Student: The target is a DUF4327 domain-containing protein from Cyanophyceae, possibly just one domain of it, and the binder is a nanobody.

Target sequence: MTQQVIHPMVKLQRNVQSLVDSQIIKPTDSIWKIALLYGDEWQHWKRELADFGFTMQDPVKELLAVEGWDEE

Starting nanobody: QVQLVESGGGLVQAGGSLRLSCAASGSVRRLGKMGWYRQAPGKQREVVATSSTTGTPNYADSVKGRFTISRDNDKNTVDLQMNNLKPEDTADYYCRARILRPTGRIGTYWGQGTQVTVSS

The two are predicted to dock like this:
Amino acid sequence: MTQQVIHPMVKLQRNVQSLVDSQIIKPTDSIWKIALLYGDEWQHWKRELADFGFTMQDPVKELLAVEGWDEE
Amino acid sequence: QVQLVESGGGLVQAGGSLRLSCAASGSVRRLGKMGWYRQAPGKQREVVATSSTTGTPNYADSVKGRFTISRDNDKNTVDLQMNNLKPEDTADYYCRARILRPTGRIGTYWGQGTQVTVSS
């Protein structure tokens, strides 16, 4: 398992956590609220989130609770 | 513990049909993308069909129009309907899924495989 490169979803989590910490969004907000902040890049993130089983209606806290990505 | 269990493989004559099924068992918090892959002897494993969490399919060019992927999120299953089979479709077929476990960790899981043999 090559885990020396930070997984892109961890980067997303950190950015989203920063938004929660700054009170720009709430942990109970739906994931679609992040779309307003990512602009053109959102279609990429939407696809990645869907591949991992998240929908736009899921609360942000469910994304933030993931502790490992692409583990074998 | 989580397992993917395939069924439906076998021997079929060219032009025939088979339906493969894959069920996820055990403690599953979320199911992500699911799919079918195949590997013929001496060749690299290749993607055959995938289904997004919302059911959007994607197919390898070699199977478009002949194979149909479908998923049932209530049963945690993904099926592959294979029509108009050709000898070139002979391979071991593997189910693959992204699964969020109750531990909060997401991994990629593979089934043990089911053999499909298409005789001419």

Where is the site?

Tutor: Numbering each chain sequentially, it spans the target's helical Ala50 to Phe52, Glu62 and Ala65, plus loop residues Gly53 to Thr55, Asp58 and Val66 to Glu72. It mixes acidic and hydrophobic side chains. Every structure and binding effect here is computed, not measured.

Student: The starting nanobody is our baseline. Its Lys33, in CDR1, rests against the target's Asp51 and shares a backbone hydrogen bond with it. What happens to binding with K33T?

Tutor: It is predicted to stay put. Thr33 keeps the backbone bond and adds another to Asp51. The binder's Arg98 gains a salt bridge there, while its Thr53 loses the target's Ala50 and Gly53. These shifts may cancel out. We keep Lys33.

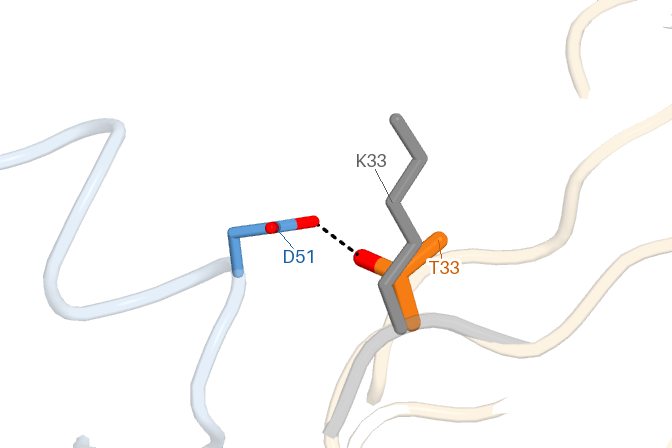
K33T beside the target's Asp51, with the old side chain gray, the new one orange and target residues blue. Here and below, any dashes link polar atoms that lie close in one sampled model; a bond that most other predictions lack is treated as absent in the text.

Student: Arg30, also in CDR1, forms salt bridges with the target's Asp58 and Glu62, lies against Phe54 and hydrogen-bonds to the Gly53 backbone. Is R30W an improvement over the baseline?

Tutor: No, it's a predicted step backward. No reliable bound arrangement emerges, so the new contacts are unknown. Tryptophan cannot pair with those acids as arginine does, which may be the cost.

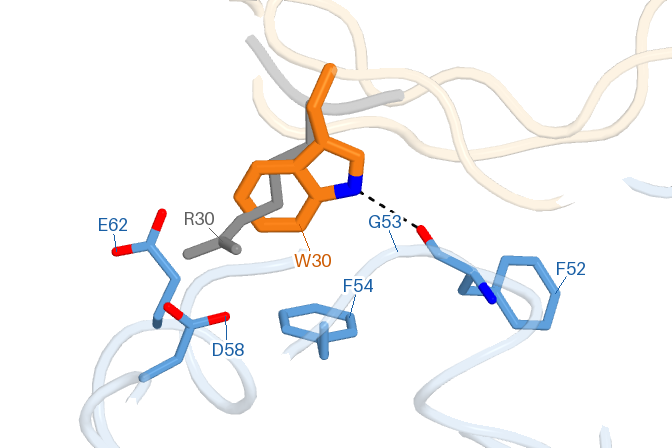
R30W with the target's Phe54, Asp58 and Glu62.

Student: In CDR3, Ile106 sits against the target's Phe52, Val66 and Trp69, with backbone bonds to Gly68, Asp70 and Glu71. Does I106A strengthen or weaken the complex?

Tutor: It strengthens the modelled complex and becomes the baseline. Ala106 retains Phe52, Trp69 and the bonds to Gly68 and Asp70, but loses Val66 and Glu71. The binder's Arg98 gains salt bridges to Glu48 and Asp51, while its Arg29 loses one to Glu62. The contacts offer no clear explanation, though isoleucine's branched shape may fit awkwardly.

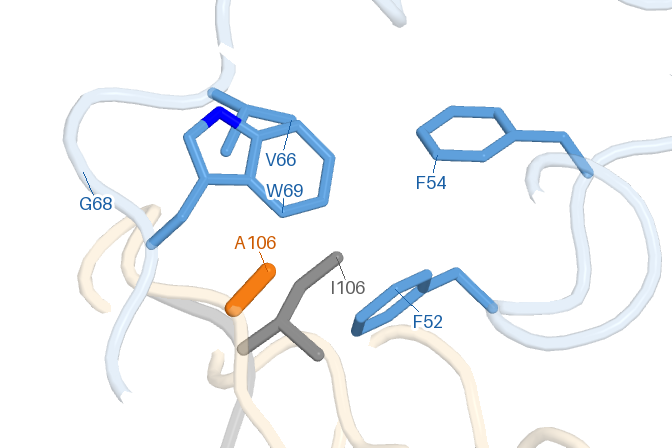
I106A among the target's Phe52, Val66 and Trp69.

Student: So Ala106 touches the target's Phe52 and Trp69. Can I order A106F without worrying about losing binding?

Tutor: Going by the prediction, yes: binding should improve, and this is the new baseline. Phe106 contacts Phe52, Phe54, Val66 and Trp69, with backbone bonds to Gly68 and Glu71. The binder's Gly104 gains a backbone bond to Gly68, though its Arg98 gives up Glu48 and Asp51. A flat ring probably suits this largely aromatic pocket.

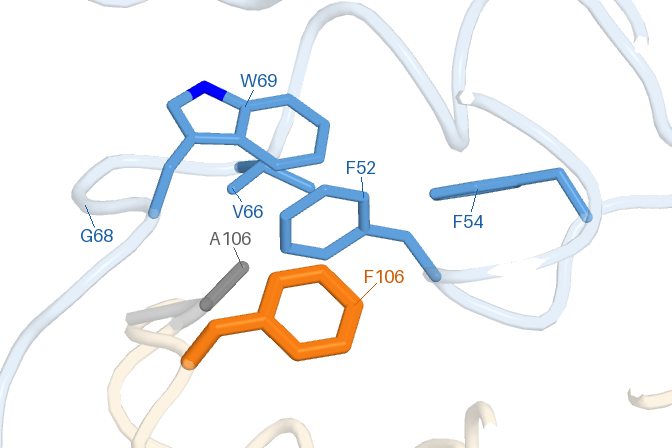
A106F among the target's Phe52, Phe54, Val66 and Trp69.

Student: Nearby in CDR3, Gly104 makes backbone bonds to the target's Glu67 and Gly68. Does G104T help or hurt?

Tutor: Neither, in the prediction, so the baseline stands. Thr104 loses the Gly68 bond but leans on Glu67 and adds a hydrogen bond to it. The binder's Arg29 regains Glu62, and its Ser52 meets Ala50. There seems to be room for a side chain, but this one brings no net benefit.

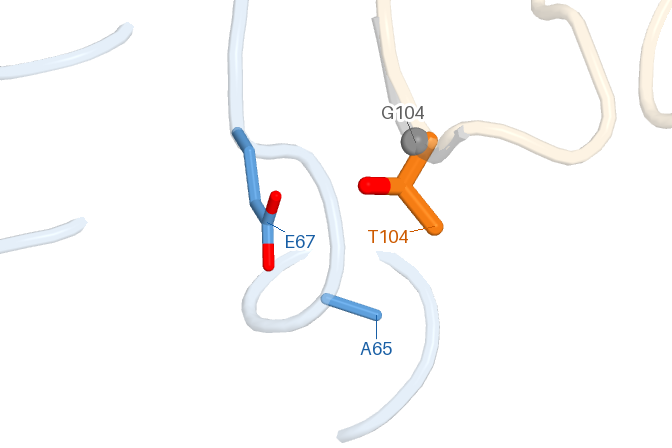
G104T near the target's Ala65 and Glu67.

Student: Arg105, next along CDR3, lies against the target's Glu67, Gly68 and Glu71, bonding to the Glu67 backbone and forming a salt bridge with Glu71. Is the R105L variant going to bind worse?

Tutor: Yes, it is expected to bind worse. Leu105 touches the same residues but makes neither polar interaction. A purely greasy side chain is probably a poor neighbour for these glutamates.

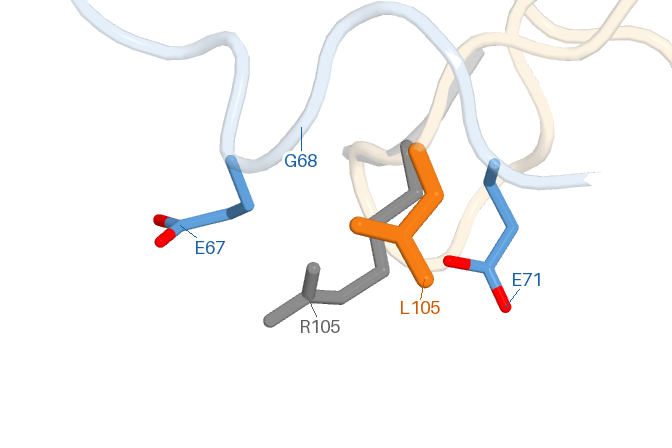
R105L beside the target's Glu67, Gly68 and Glu71.

Student: In CDR2, Thr53 touches the target's Gly53 and hydrogen-bonds to the backbone there and at Ala50. What happens to binding with T53H?

Tutor: It likely stays put, and we keep threonine. His53 still touches Gly53 but loses the hydrogen bonds, which suggests they contribute little.

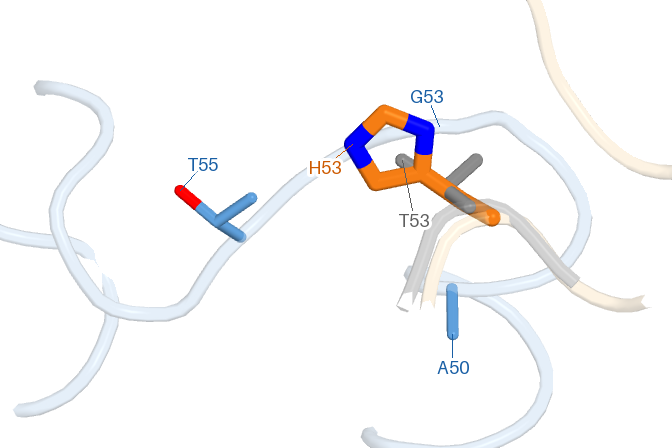
T53H near the target's Ala50, Gly53 and Thr55.

Student: Back to Arg105, with its bond to the target's Glu67 and salt bridge to Glu71. Is R105H an improvement?

Tutor: No, it's predicted to be on par, so arginine stays. His105 rests on Glu67 and Gly68 without either interaction, so the salt bridge looks dispensable. Histidine may be tolerated where leucine is not because it is still polar.

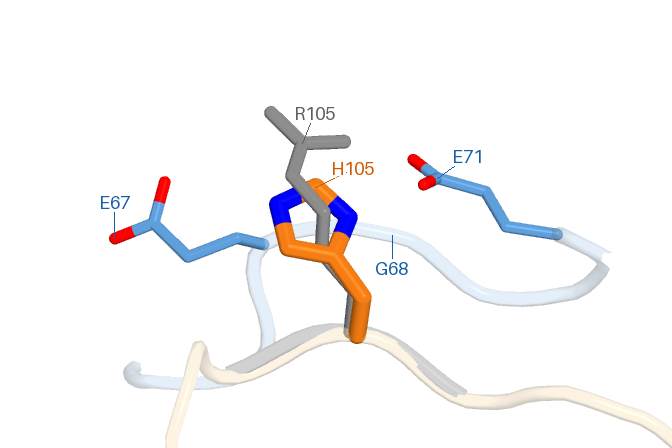
R105H beside the target's Glu67, Gly68 and Glu71.

Student: Phe106 nestles among the target's Phe52, Phe54, Val66 and Trp69. Does F106V strengthen or weaken the complex?

Tutor: It greatly weakens the predicted complex. Val106 keeps Phe52 and Trp69 but misses Phe54 and Val66, and its backbone bonds to Asp70 in place of Glu71. A short, branched side chain apparently cannot span the pocket as the ring does.

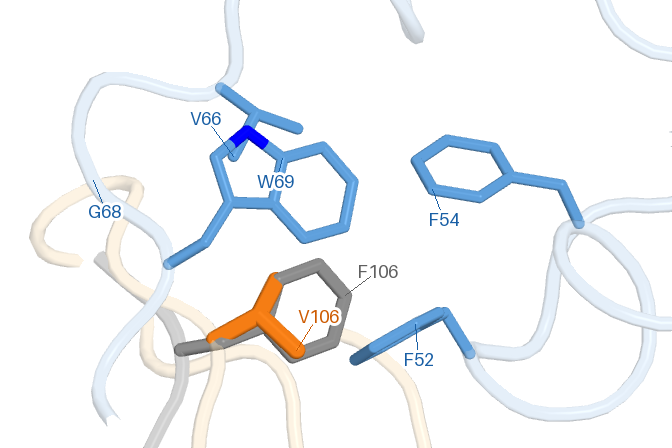
F106V among the target's Phe52, Phe54, Val66 and Trp69.

Student: In this baseline, Arg98 of CDR3 just lies against the target's Phe52. Can I order R98Q without risking binding?

Tutor: No, binding likely drops. Gln98 touches Phe52 too, so the contacts don't account for it. Arginine pairs with nearby acids in several other designs, so losing its positive charge may matter.

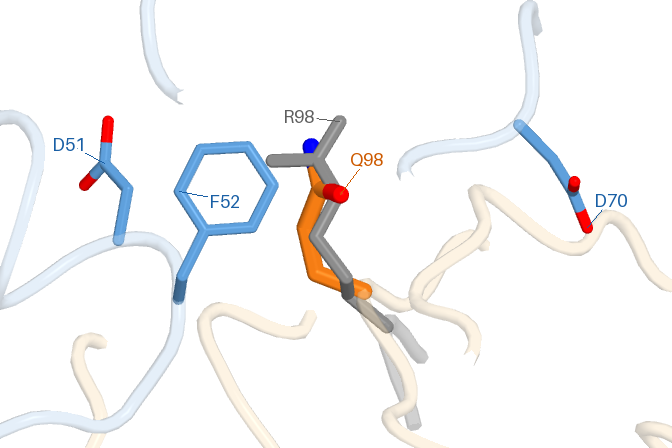
R98Q near the target's Asp51, Phe52 and Asp70.

Student: Take Phe106 again, against the target's aromatic cluster and Val66. Does F106L help or hurt?

Tutor: It hurts predicted binding badly. The variant has no trustworthy placement on the target, so I can't describe its contacts. Being hydrophobic may simply not be enough here.

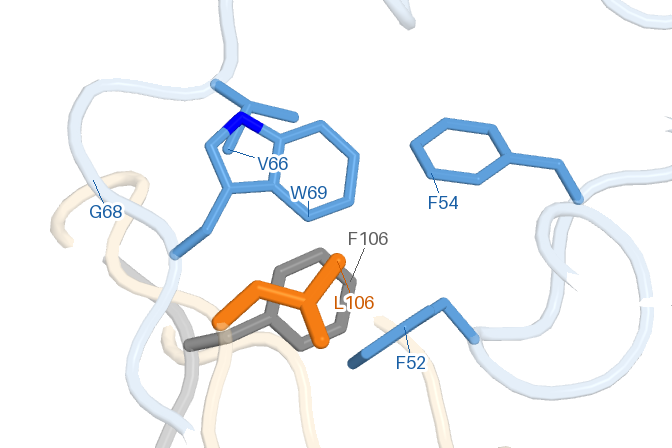
F106L with the target's Phe52, Phe54, Val66 and Trp69.

Student: Gly104 still offers only backbone bonds to the target's Glu67 and Gly68. Is the G104L variant going to bind worse?

Tutor: No, it is predicted to bind better, and it becomes the baseline. Leu104 keeps both bonds and settles against Ala65 and Glu67. The binder's Arg29 and Ser52 gain the same contacts as with threonine, so those are unlikely to be the whole reason. Reaching Ala65 while preserving the Gly68 bond probably makes the difference.

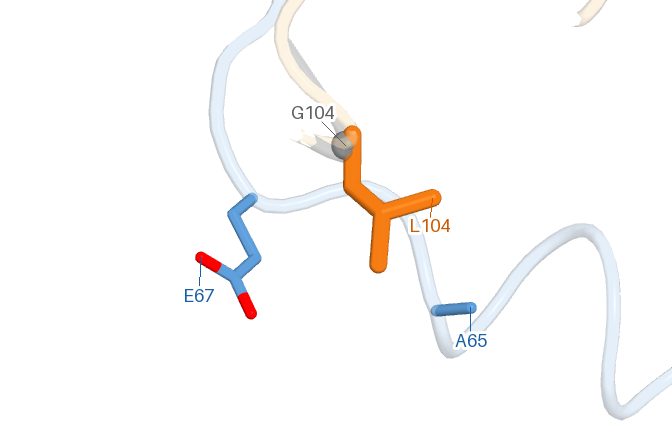
G104L near the target's Ala65 and Glu67.

Student: Arg30 bridges to the target's Asp58 and Glu62, bonds to the Gly53 backbone, and touches Gly53 and Phe54. What happens to binding with R30L?

Tutor: It likely goes down. Leu30 still covers Gly53 and Phe54, but the salt bridges and hydrogen bond vanish. Together with tryptophan, this suggests the position needs arginine's charged tip as well as packing.

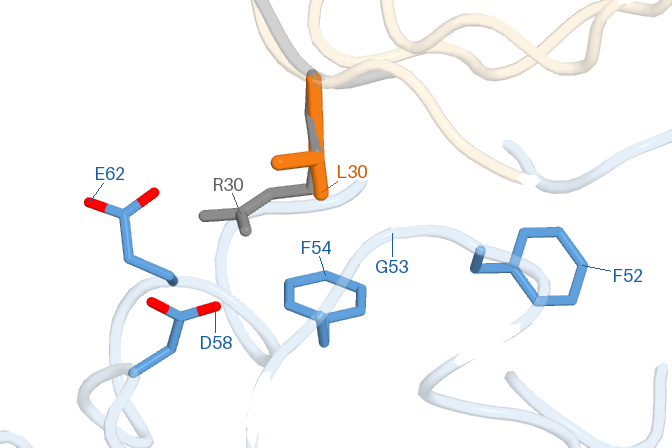
R30L with the target's Gly53, Phe54, Asp58 and Glu62.

Student: With Leu104 in place, Phe106 still contacts the target's Phe52, Phe54, Val66 and Trp69. Is F106L an improvement on this baseline?

Tutor: No, it's a large step backward in the prediction. Like valine, Leu106 keeps Phe52 and Trp69 but misses Phe54 and Val66. The binder's Leu104 also loses Ala65, and the target's Asp70 pairs with Arg105 in place of Arg98. The ring may both fill the pocket and position the surrounding loop.

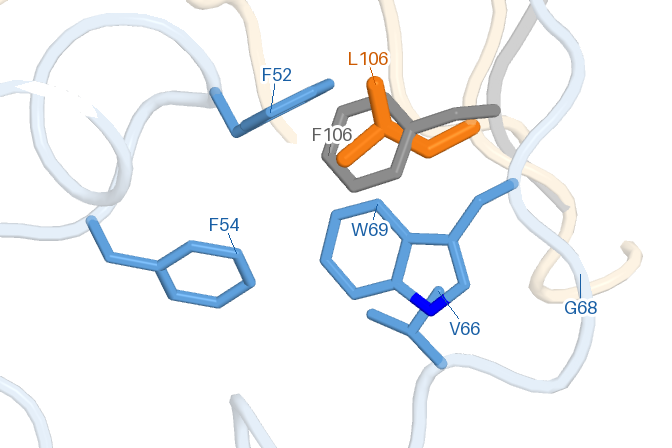
F106L in the Leu104 design, among the target's Phe52, Phe54, Val66 and Trp69.

Student: Thr54, in CDR2, only grazes the target's Ala50. Does T54A strengthen or weaken the complex?

Tutor: It is predicted to do neither, so threonine stays. Ala54 makes equally little contact, as you might expect at the rim of the interface.

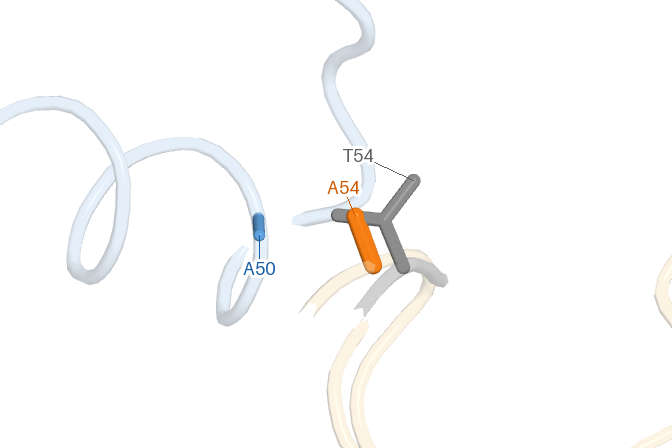
T54A near the target's Ala50.

Student: Leu100, in CDR3, rests on the target's Val66. Can I order L100F without worrying about binding?

Tutor: No, binding is expected to drop. Phe100 still touches Val66, but the binder's Leu104 loses Ala65. The larger ring may nudge its neighbour out of place.

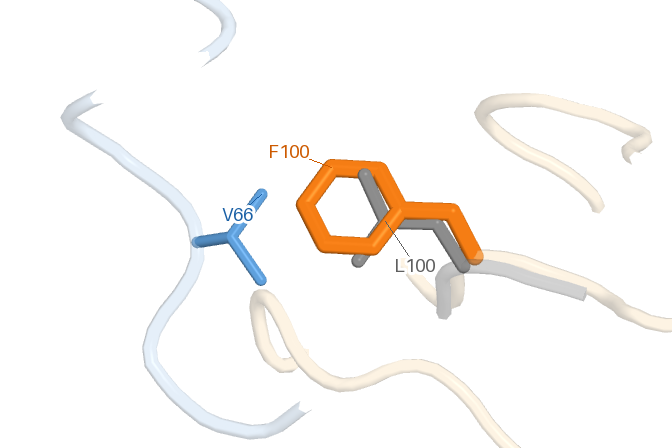
L100F beside the target's Val66.

Student: Which design comes out best overall?

Tutor: The one carrying G104L and I106F, the latter reached by way of alanine. It is predicted to bind far better than the starting nanobody, although the modelled interface is only moderately certain.

Final sequence: QVQLVESGGGLVQAGGSLRLSCAASGSVRRLGKMGWYRQAPGKQREVVATSSTTGTPNYADSVKGRFTISRDNDKNTVDLQMNNLKPEDTADYYCRARILRPTLRFGTYWGQGTQVTVSS

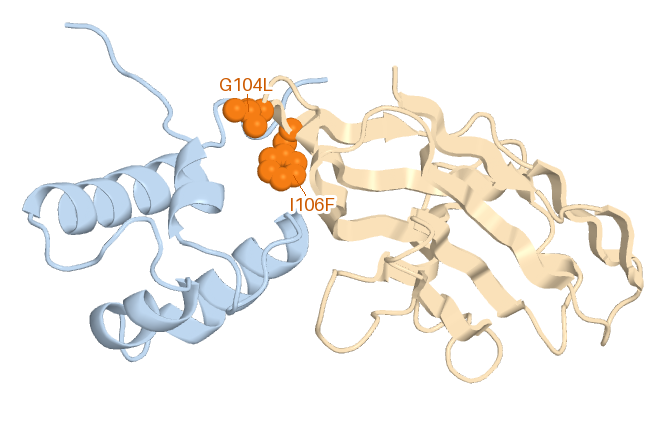
The whole final complex, with the target pale blue, the binder pale orange and the side chains that differ from the start as orange spheres.

Student: So what does this target want from a binder?

Tutor: The predictions favor, above all, phenylalanine at binder position 106, lying among the target's Phe52, Phe54, Val66 and Trp69. They also favor leucine at 104 reaching Ala65, and leucine at 100 on Val66, with CDR3 making backbone bonds to the target's acidic tail. Around that core, they favor arginine at 30 for Asp58 and Glu62, arginine at 98 beside Phe52 and Asp70, and a polar residue, arginine or histidine, at 105.

Binder positions 33, 53 and 54 tolerate the changes tried. The ones to avoid, going by the predictions, are branched aliphatic side chains at 106, a bulky ring at 100, hydrophobic replacements at 30 or 105, and giving up the charge at 98.